Q: The flagellar protein FlgN offers a helical surface where nonpolar side chains lie among charged ones. How does a binder cover the greasy parts while accommodating the charges?

The target sequence is: MDLAVLERKKYNLLSETLDLSQQLGEALDRSDDVSVRLLLSMRQEPILHLEELKRAAALKRESLSPEEGERVTALTSGAAEPAAEERAFYEEAGRSRRLLERVIELDRRLSRRLAGKSSFYGEDG

The starting minibinder, 76 residues long, is: MSEEGRREVRRLQRIRAGLILESMAKFFAMLQNLAGGTNESPEEDERRVRALLAEWRALLAALNATRAEVERIRRS

Structure prediction before any mutation:
């Protein structure tokens, strides 16, 4: 499977994950226990697929020469400047990396808000 | 509902809040695994993912059990 295809699939799964995490935040805000439980469960599937894509990408990199593998890694992480023919892949990997950072930051914010609210738990009546 | 029942519901709601936080912590660990570099072997990655999923599944089961117990108390 081509690395560019894997990166596009990664972006789509991260978009789904962000959407589920946003819905989880909304359900937490309205104390919708049923939706919270469902959304916590639903986030499992896109994460499993993302881990599968990570393994597939690692196998593809291993099939390349050591130099090519290191180049792909550097481009994916943003550590190297792209050549002209590498620019499309570099930009797509950058979008996926930044989207992952958004999901991570949202999850952190939700956890902080929930932990802050826990000082008021027991007032549910 | 009795005062003892109200006290137990409050206890279970605190447990529920903790389980939700733990589930979010496991999800965060999975996100960090995705953000991690390529320094880890595929076998180590697979073990970590499998362990996290097992813990995650157990947390969801505990959330279901906690909800069911609150409903049982409120009905009695």
């Amino acid at each position: 499977m081509d690395l560019a295809v894997l990166e596009r699939k990664k972006y789509n799964l991260l978009s789904e994950t962000l959407d589920l995490s946003q819905q989880l935040g909304e359900a937490l805000d309205r104390s919708d226990d049923v939706s919270v439980r469902l959304l916590l469960s639903m986030r499992q599937e896109p994460i499993l697929h993302l881990e599968e894509l990570k393994r597939a990408a690692a196998l593809k990199r291993e099939s390349l020469s050591p130099e090519e593998g290191e180049r792909v890694t550097a481009l994916t992480s943003g550590a190297a400047e792209p050549a002209a023919e590498e620019r499309a892949f570099y930009e797509e990997a950058g979008r996926s990396r930044r989207l992952l950072e958004r999901v991570i930051e949202l999850d952190r914010r939700l956890s902080r808000r929930l932990a802050g609210k826990s000082s008021f738990y027991g007032e549910d009546g | 509902m009795s005062e003892e029942g109200r006290r137990e519901v409050r206890r279970l709601q605190r447990i529920r809040a903790g389980l939700i936080l733990e589930s979010m912590a496991k999800f965060f660990a999975m996100l960090q695994n995705l953000a991690g570099g390529t320094n880890e072997s595929p076998e180590e990655d697979e073990r970590r993912v499998r362990a996290l999923l097992a813990e995650w599944r157990a947390l969801l089961a505990a959330l279901n059990a906690t909800r069911a117990e609150v409903e049982r108390i409120r009905r009695s």

A: It lays two helices against the site, and each round alters the working design, the best so far. All structures and outcomes here are computed predictions, with no binding measurements behind them.

Q: What does alanine in place of Arg67, on the binder's second helix, do?

A: It scores above the start and becomes the working design. Arg67 sits close to the target's Arg37, positive against positive. Alanine instead rests against that arginine, as the binder's Leu63 now does, so relief of repulsion is the likely benefit.

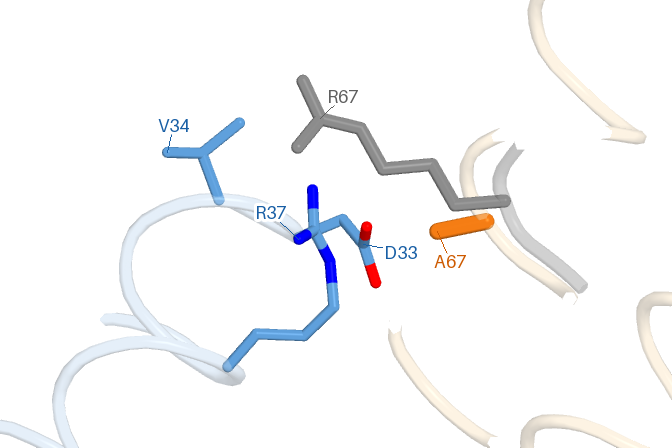
Alanine in place of Arg67 near target Asp33 and Arg37, with the old side chain gray, the new one orange and target residues blue. These views use one predicted model apiece and draw its polar contacts as dashes; the description keeps to bonds found in a majority of the models.

Q: And glycine in place of Arg10, on the first helix?

A: The score is about the same, so arginine stays. Neither residue makes lasting contact with the target.

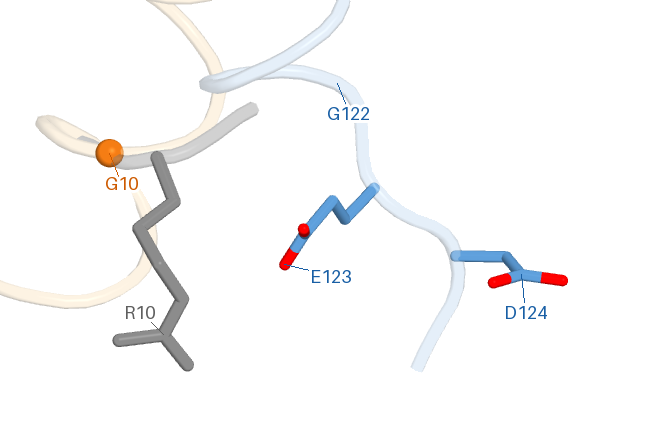
Glycine in place of Arg10, with target Gly122, Glu123 and Asp124.

Q: What about valine in place of Ala17, further along that helix?

A: It scores level with the working design and is not kept. Alanine only grazes target Leu114 and Ser118, while the bulkier valine settles against Leu114. Binder Arg14 loses target Tyr121, however, possibly offsetting the gain.

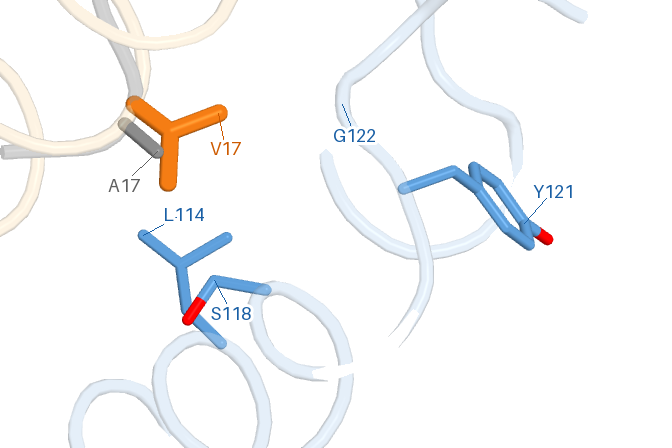
Valine in place of Ala17, with target Leu114, Ser118 and Tyr121.

Q: How does aspartate in place of Glu43, on the second helix, fare?

A: The model sees little difference, and glutamate remains. The shorter acid forms a salt bridge with target Arg55 where glutamate has no steady partner, but water may compete for such a pair.

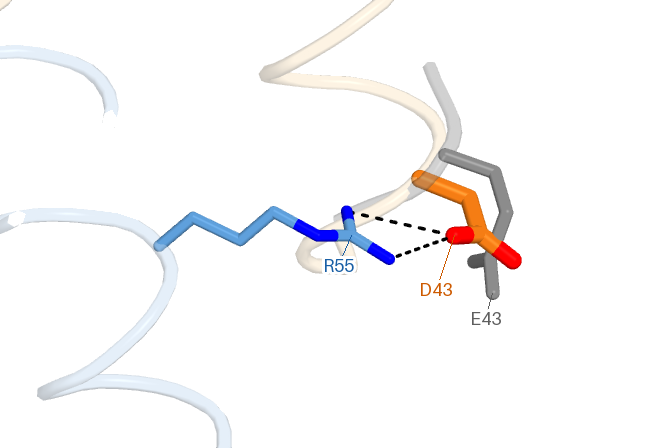
Aspartate in place of Glu43, with target Arg55.

Q: What of histidine in place of Arg10 together with tyrosine in place of Leu21?

A: The pair roughly ties with the working design and is set aside. Position 10 still has no stable contact. On the first helix, tyrosine keeps leucine's contacts with target Leu114 and Ala115 but gives up Ser111.

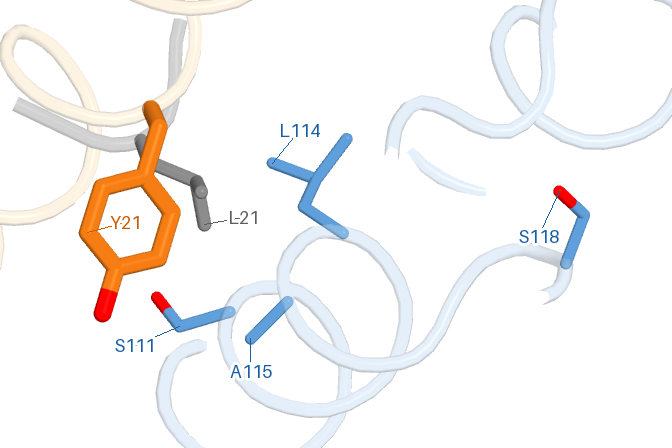
Tyrosine in place of Leu21, with target Ser111, Leu114 and Ala115.

Q: And tyrosine in place of Ile20 with lysine in place of Phe27, both on the first helix?

A: This variant is far less likely to bind, by the model, and is dropped. Ile20 ordinarily meets target Leu40 and Leu114, while Phe27 lies against target Thr17, Arg43 and Ile47. The variant cannot be placed reliably, so its contacts are unknown. Crowding at 20 or a partly buried charge at 27 could be responsible, but the round does not separate them.

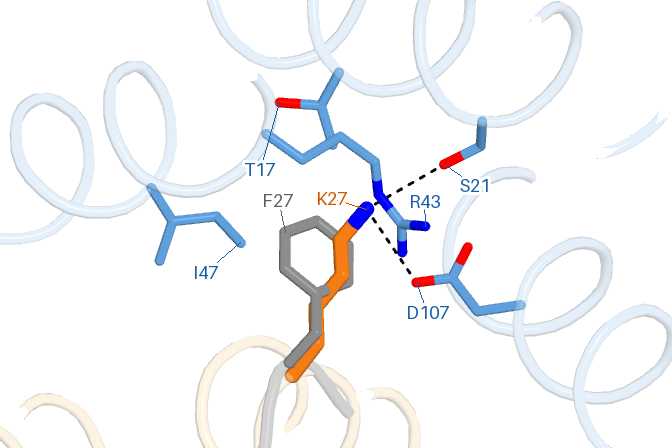
Lysine in place of Phe27, with target Thr17, Arg43 and Ile47.

Q: What happens with tyrosine in place of Phe27?

A: The score hardly moves, and phenylalanine stays. The ring keeps the same partners and adds a hydrogen bond to the backbone of target Arg43, while other binder residues lose contact with target Leu40 and Ser111.

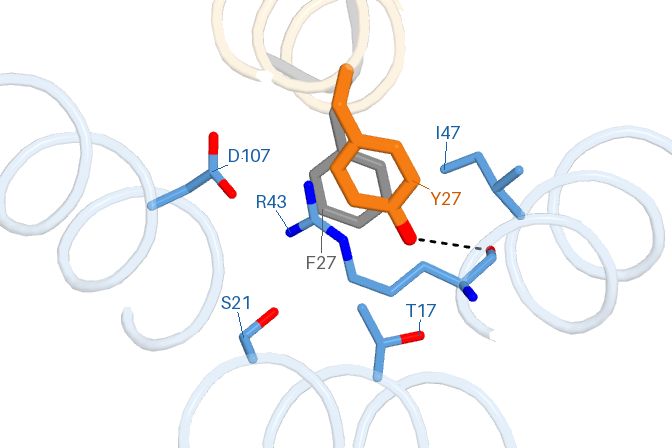
Tyrosine in place of Phe27, with target Thr17, Arg43 and Ile47.

Q: And tryptophan in place of Phe27?

A: It also comes out even and is not adopted. The larger ring retains target Arg43 and Ile47 and trades Thr17 for Asp107, suggesting room for different aromatic shapes.

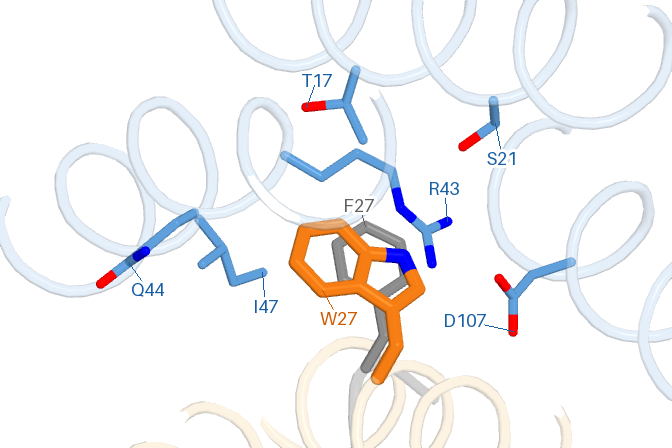
Tryptophan in place of Phe27, with target Arg43, Ile47 and Asp107.

Q: What does tyrosine in place of Trp56, on the second helix, do?

A: It scores above the working design and is carried forward. Tryptophan lies against target Arg43, Gln44 and Ile47. Tyrosine contacts Leu40 and Gln44 and hydrogen-bonds to the Leu40 backbone. Farther away, binder Pro42 reaches target Ala58 and binder Glu43 pairs with target Arg55, though some first-helix contacts lapse. The smaller ring may let the second helix seat better.

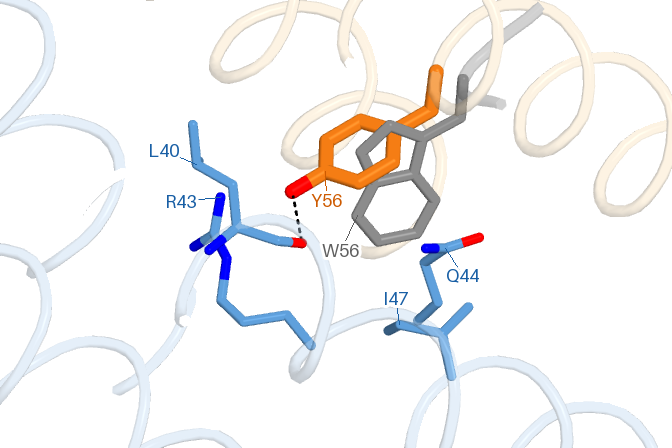
Tyrosine in place of Trp56, with target Leu40, Arg43, Gln44 and Ile47.

Q: How about tyrosine in place of Glu43?

A: Binding looks about as likely, by the model, so glutamate stays. Tyrosine still leans on target Arg55 but cannot form the salt bridge, which suggests that bridge is dispensable.

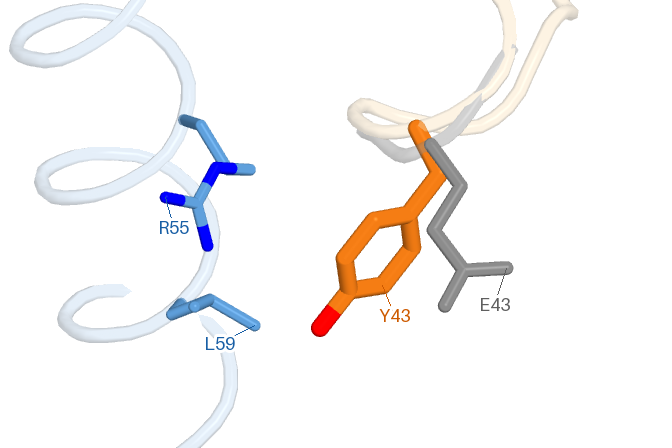
Tyrosine in place of Glu43, with target Arg55 and Leu59.

Q: And histidine in place of Arg57, also on the second helix?

A: The result is a near tie, leaving the working design unchanged. Arginine only brushes target Gln44, and histidine's hydrogen bond to it brings no evident advantage.

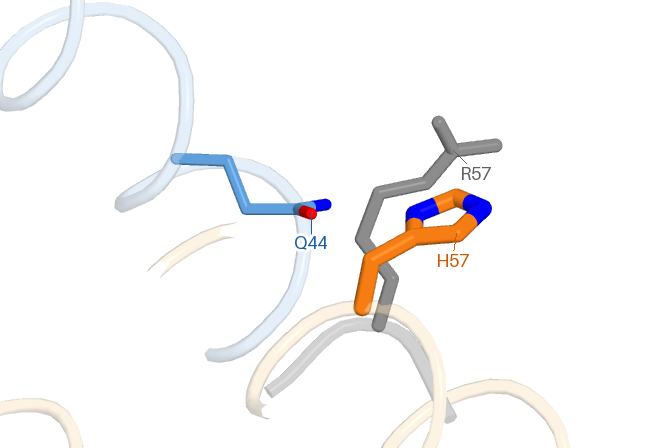
Histidine in place of Arg57, with target Gln44.

Q: On the first helix, what about leucine in place of Met24 with tyrosine in place of Phe28?

A: Together they score about level, and neither is kept. Methionine touches the target's Leu24, Asp107 and Leu110, whereas leucine touches its Leu110 and Ser111. Either ring at 28 rests on target Ile104 and Arg108, so the chemistry changes little.

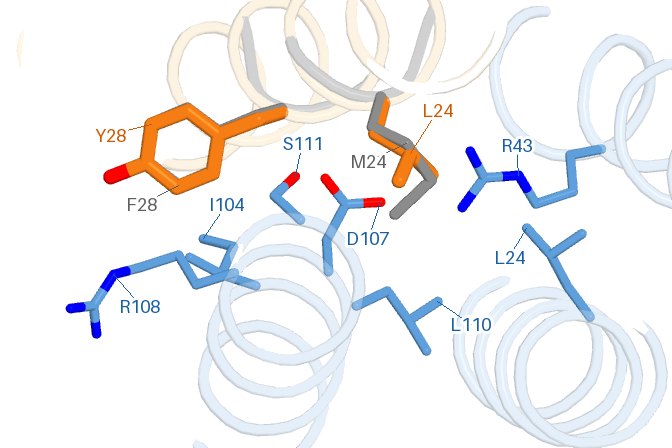
Leucine in place of Met24 and tyrosine in place of Phe28, with target Ile104, Arg108, Leu110 and Ser111.

Q: What comes of leucine in place of Ala17?

A: There is no appreciable change, and alanine remains. Alanine skims target Ser118 and leucine reaches target Tyr121, while binder Met24 loses target Asp107. As with valine, extra nonpolar bulk here seems to buy little.

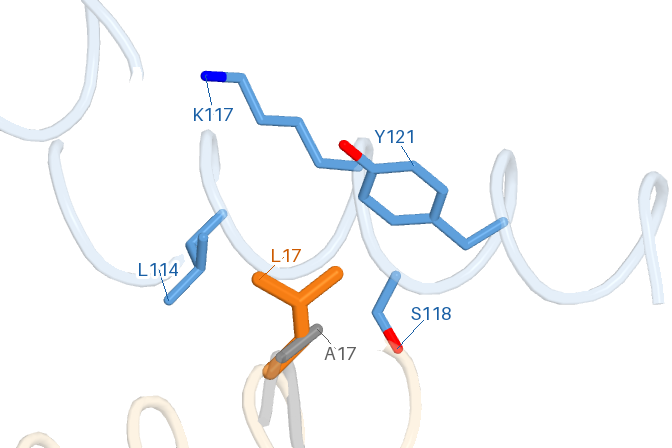
Leucine in place of Ala17, with target Leu114, Ser118 and Tyr121.

Q: And serine in place of Arg57 with aspartate in place of Asn64, on the second helix?

A: They score on a par with the working design and are left behind. Serine, like arginine, scarcely reaches target Gln44. Aspartate turns a hydrogen bond with target Arg37 into a salt bridge, and that arginine gains binder Leu60 but loses binder Ala67, perhaps an even exchange.

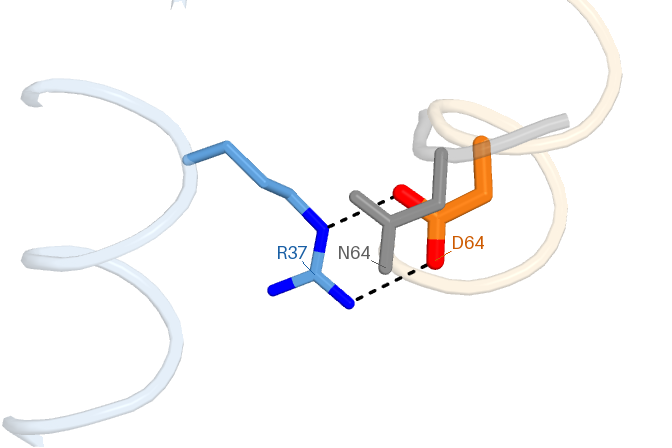
Aspartate in place of Asn64, with target Arg37.

Q: What does leucine in place of Phe27 do?

A: It scores below the working design, so phenylalanine stays. Leucine holds target Arg43 and Ile47 but loses Thr17, and binder Asp45 ends up near the like-charged target Glu51. Tryptophan also loses Thr17 without penalty, so the missing broad aromatic face is a likelier cause than that one contact.

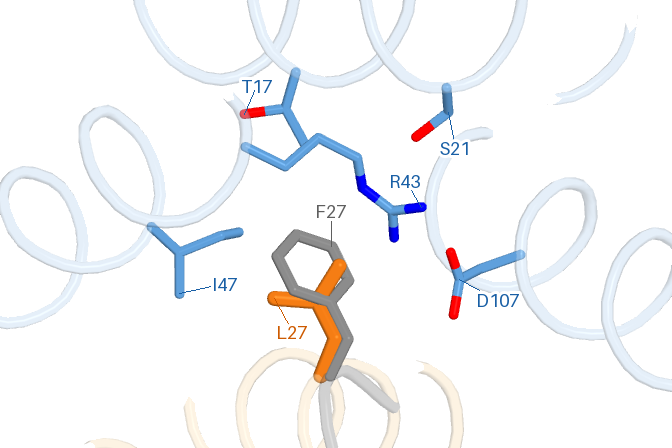
Leucine in place of Phe27, with target Thr17, Arg43 and Ile47.

Q: What about arginine in place of Phe28 with isoleucine in place of Asn33, on the first helix?

A: The pair is more likely to bind, by the model, and both enter the working design. Arginine preserves the contacts with target Ile104 and Arg108, despite the latter's like charge, and adds a salt bridge to Asp107 and a hydrogen bond to Ser111. Isoleucine hardly meets target Lys54, and the backbone hydrogen bond made there by Asn33 is gone. The contacts point toward arginine, but neither substitution is tested alone.

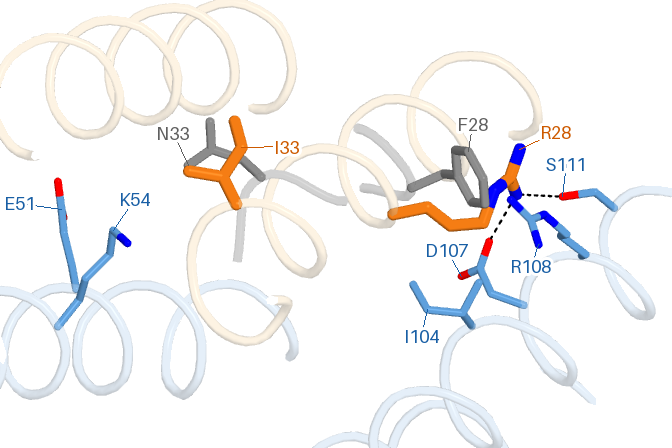
Arginine in place of Phe28 and isoleucine in place of Asn33, with target Lys54, Asp107, Arg108 and Ser111.

Q: And methionine in place of Arg16 with glutamine in place of Met24, on the same helix?

A: The score stays about where it is, and neither is retained. Position 16 loses its salt bridge to target Asp33. Glutamine keeps target Asp107 and Ser111, hydrogen-bonding to the serine, but loses Leu110. The effects may be small or may cancel.

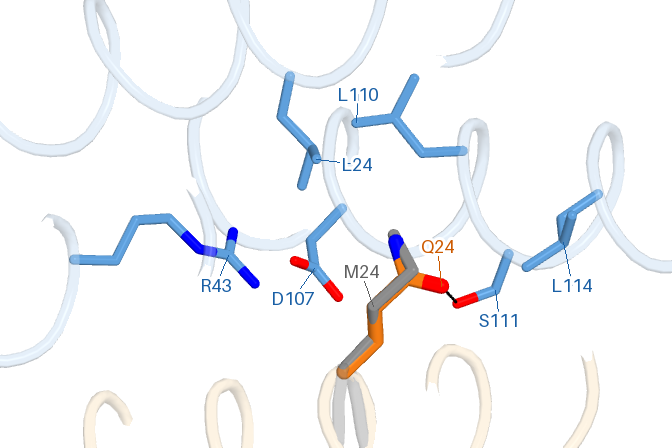
Glutamine in place of Met24, with target Asp107, Leu110 and Ser111.

Q: Which design is best overall?

A: The one carrying Ala67, Tyr56, Arg28 and Ile33, which scores far above the start and has a confidently predicted interface.

Its sequence is: MSEEGRREVRRLQRIRAGLILESMAKFRAMLQILAGGTNESPEEDERRVRALLAEYRALLAALNATAAEVERIRRS

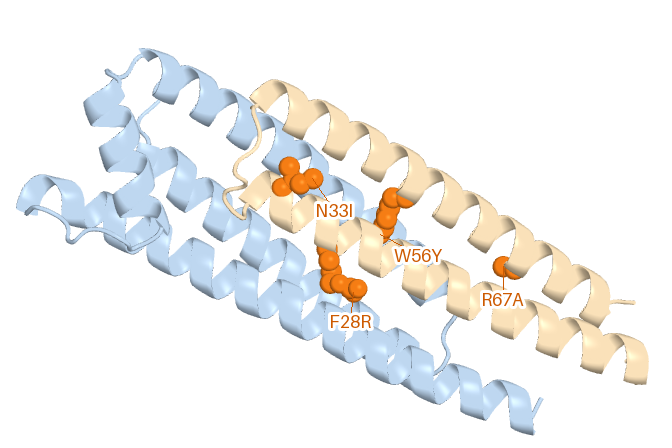
The whole final complex, with the target pale blue, the binder pale orange and side chains that differ from the start as orange spheres.

Q: What does this target want from a binder?

A: The predictions favor a largely nonpolar face on the first helix. Binder Ile20, Leu21 and Met24 cover target Leu40, Leu110 and Leu114, while binder Met30, Leu31 and Leu34 gather around target Ile47. Position 27 does best with an aromatic ring. Arginine at 28, facing target Asp107, is favored in company with isoleucine at 33.

On the second helix, they favor tyrosine over tryptophan at 56, within reach of the target's Leu40 backbone, and a small neutral residue at 67. Extra bulk at 17 and new polar pairings at 43, 57 or 64 bring no predicted gain. The things to avoid are arginine at 67 beside target Arg37, leucine at 27, and the combination of tyrosine at 20 with lysine at 27.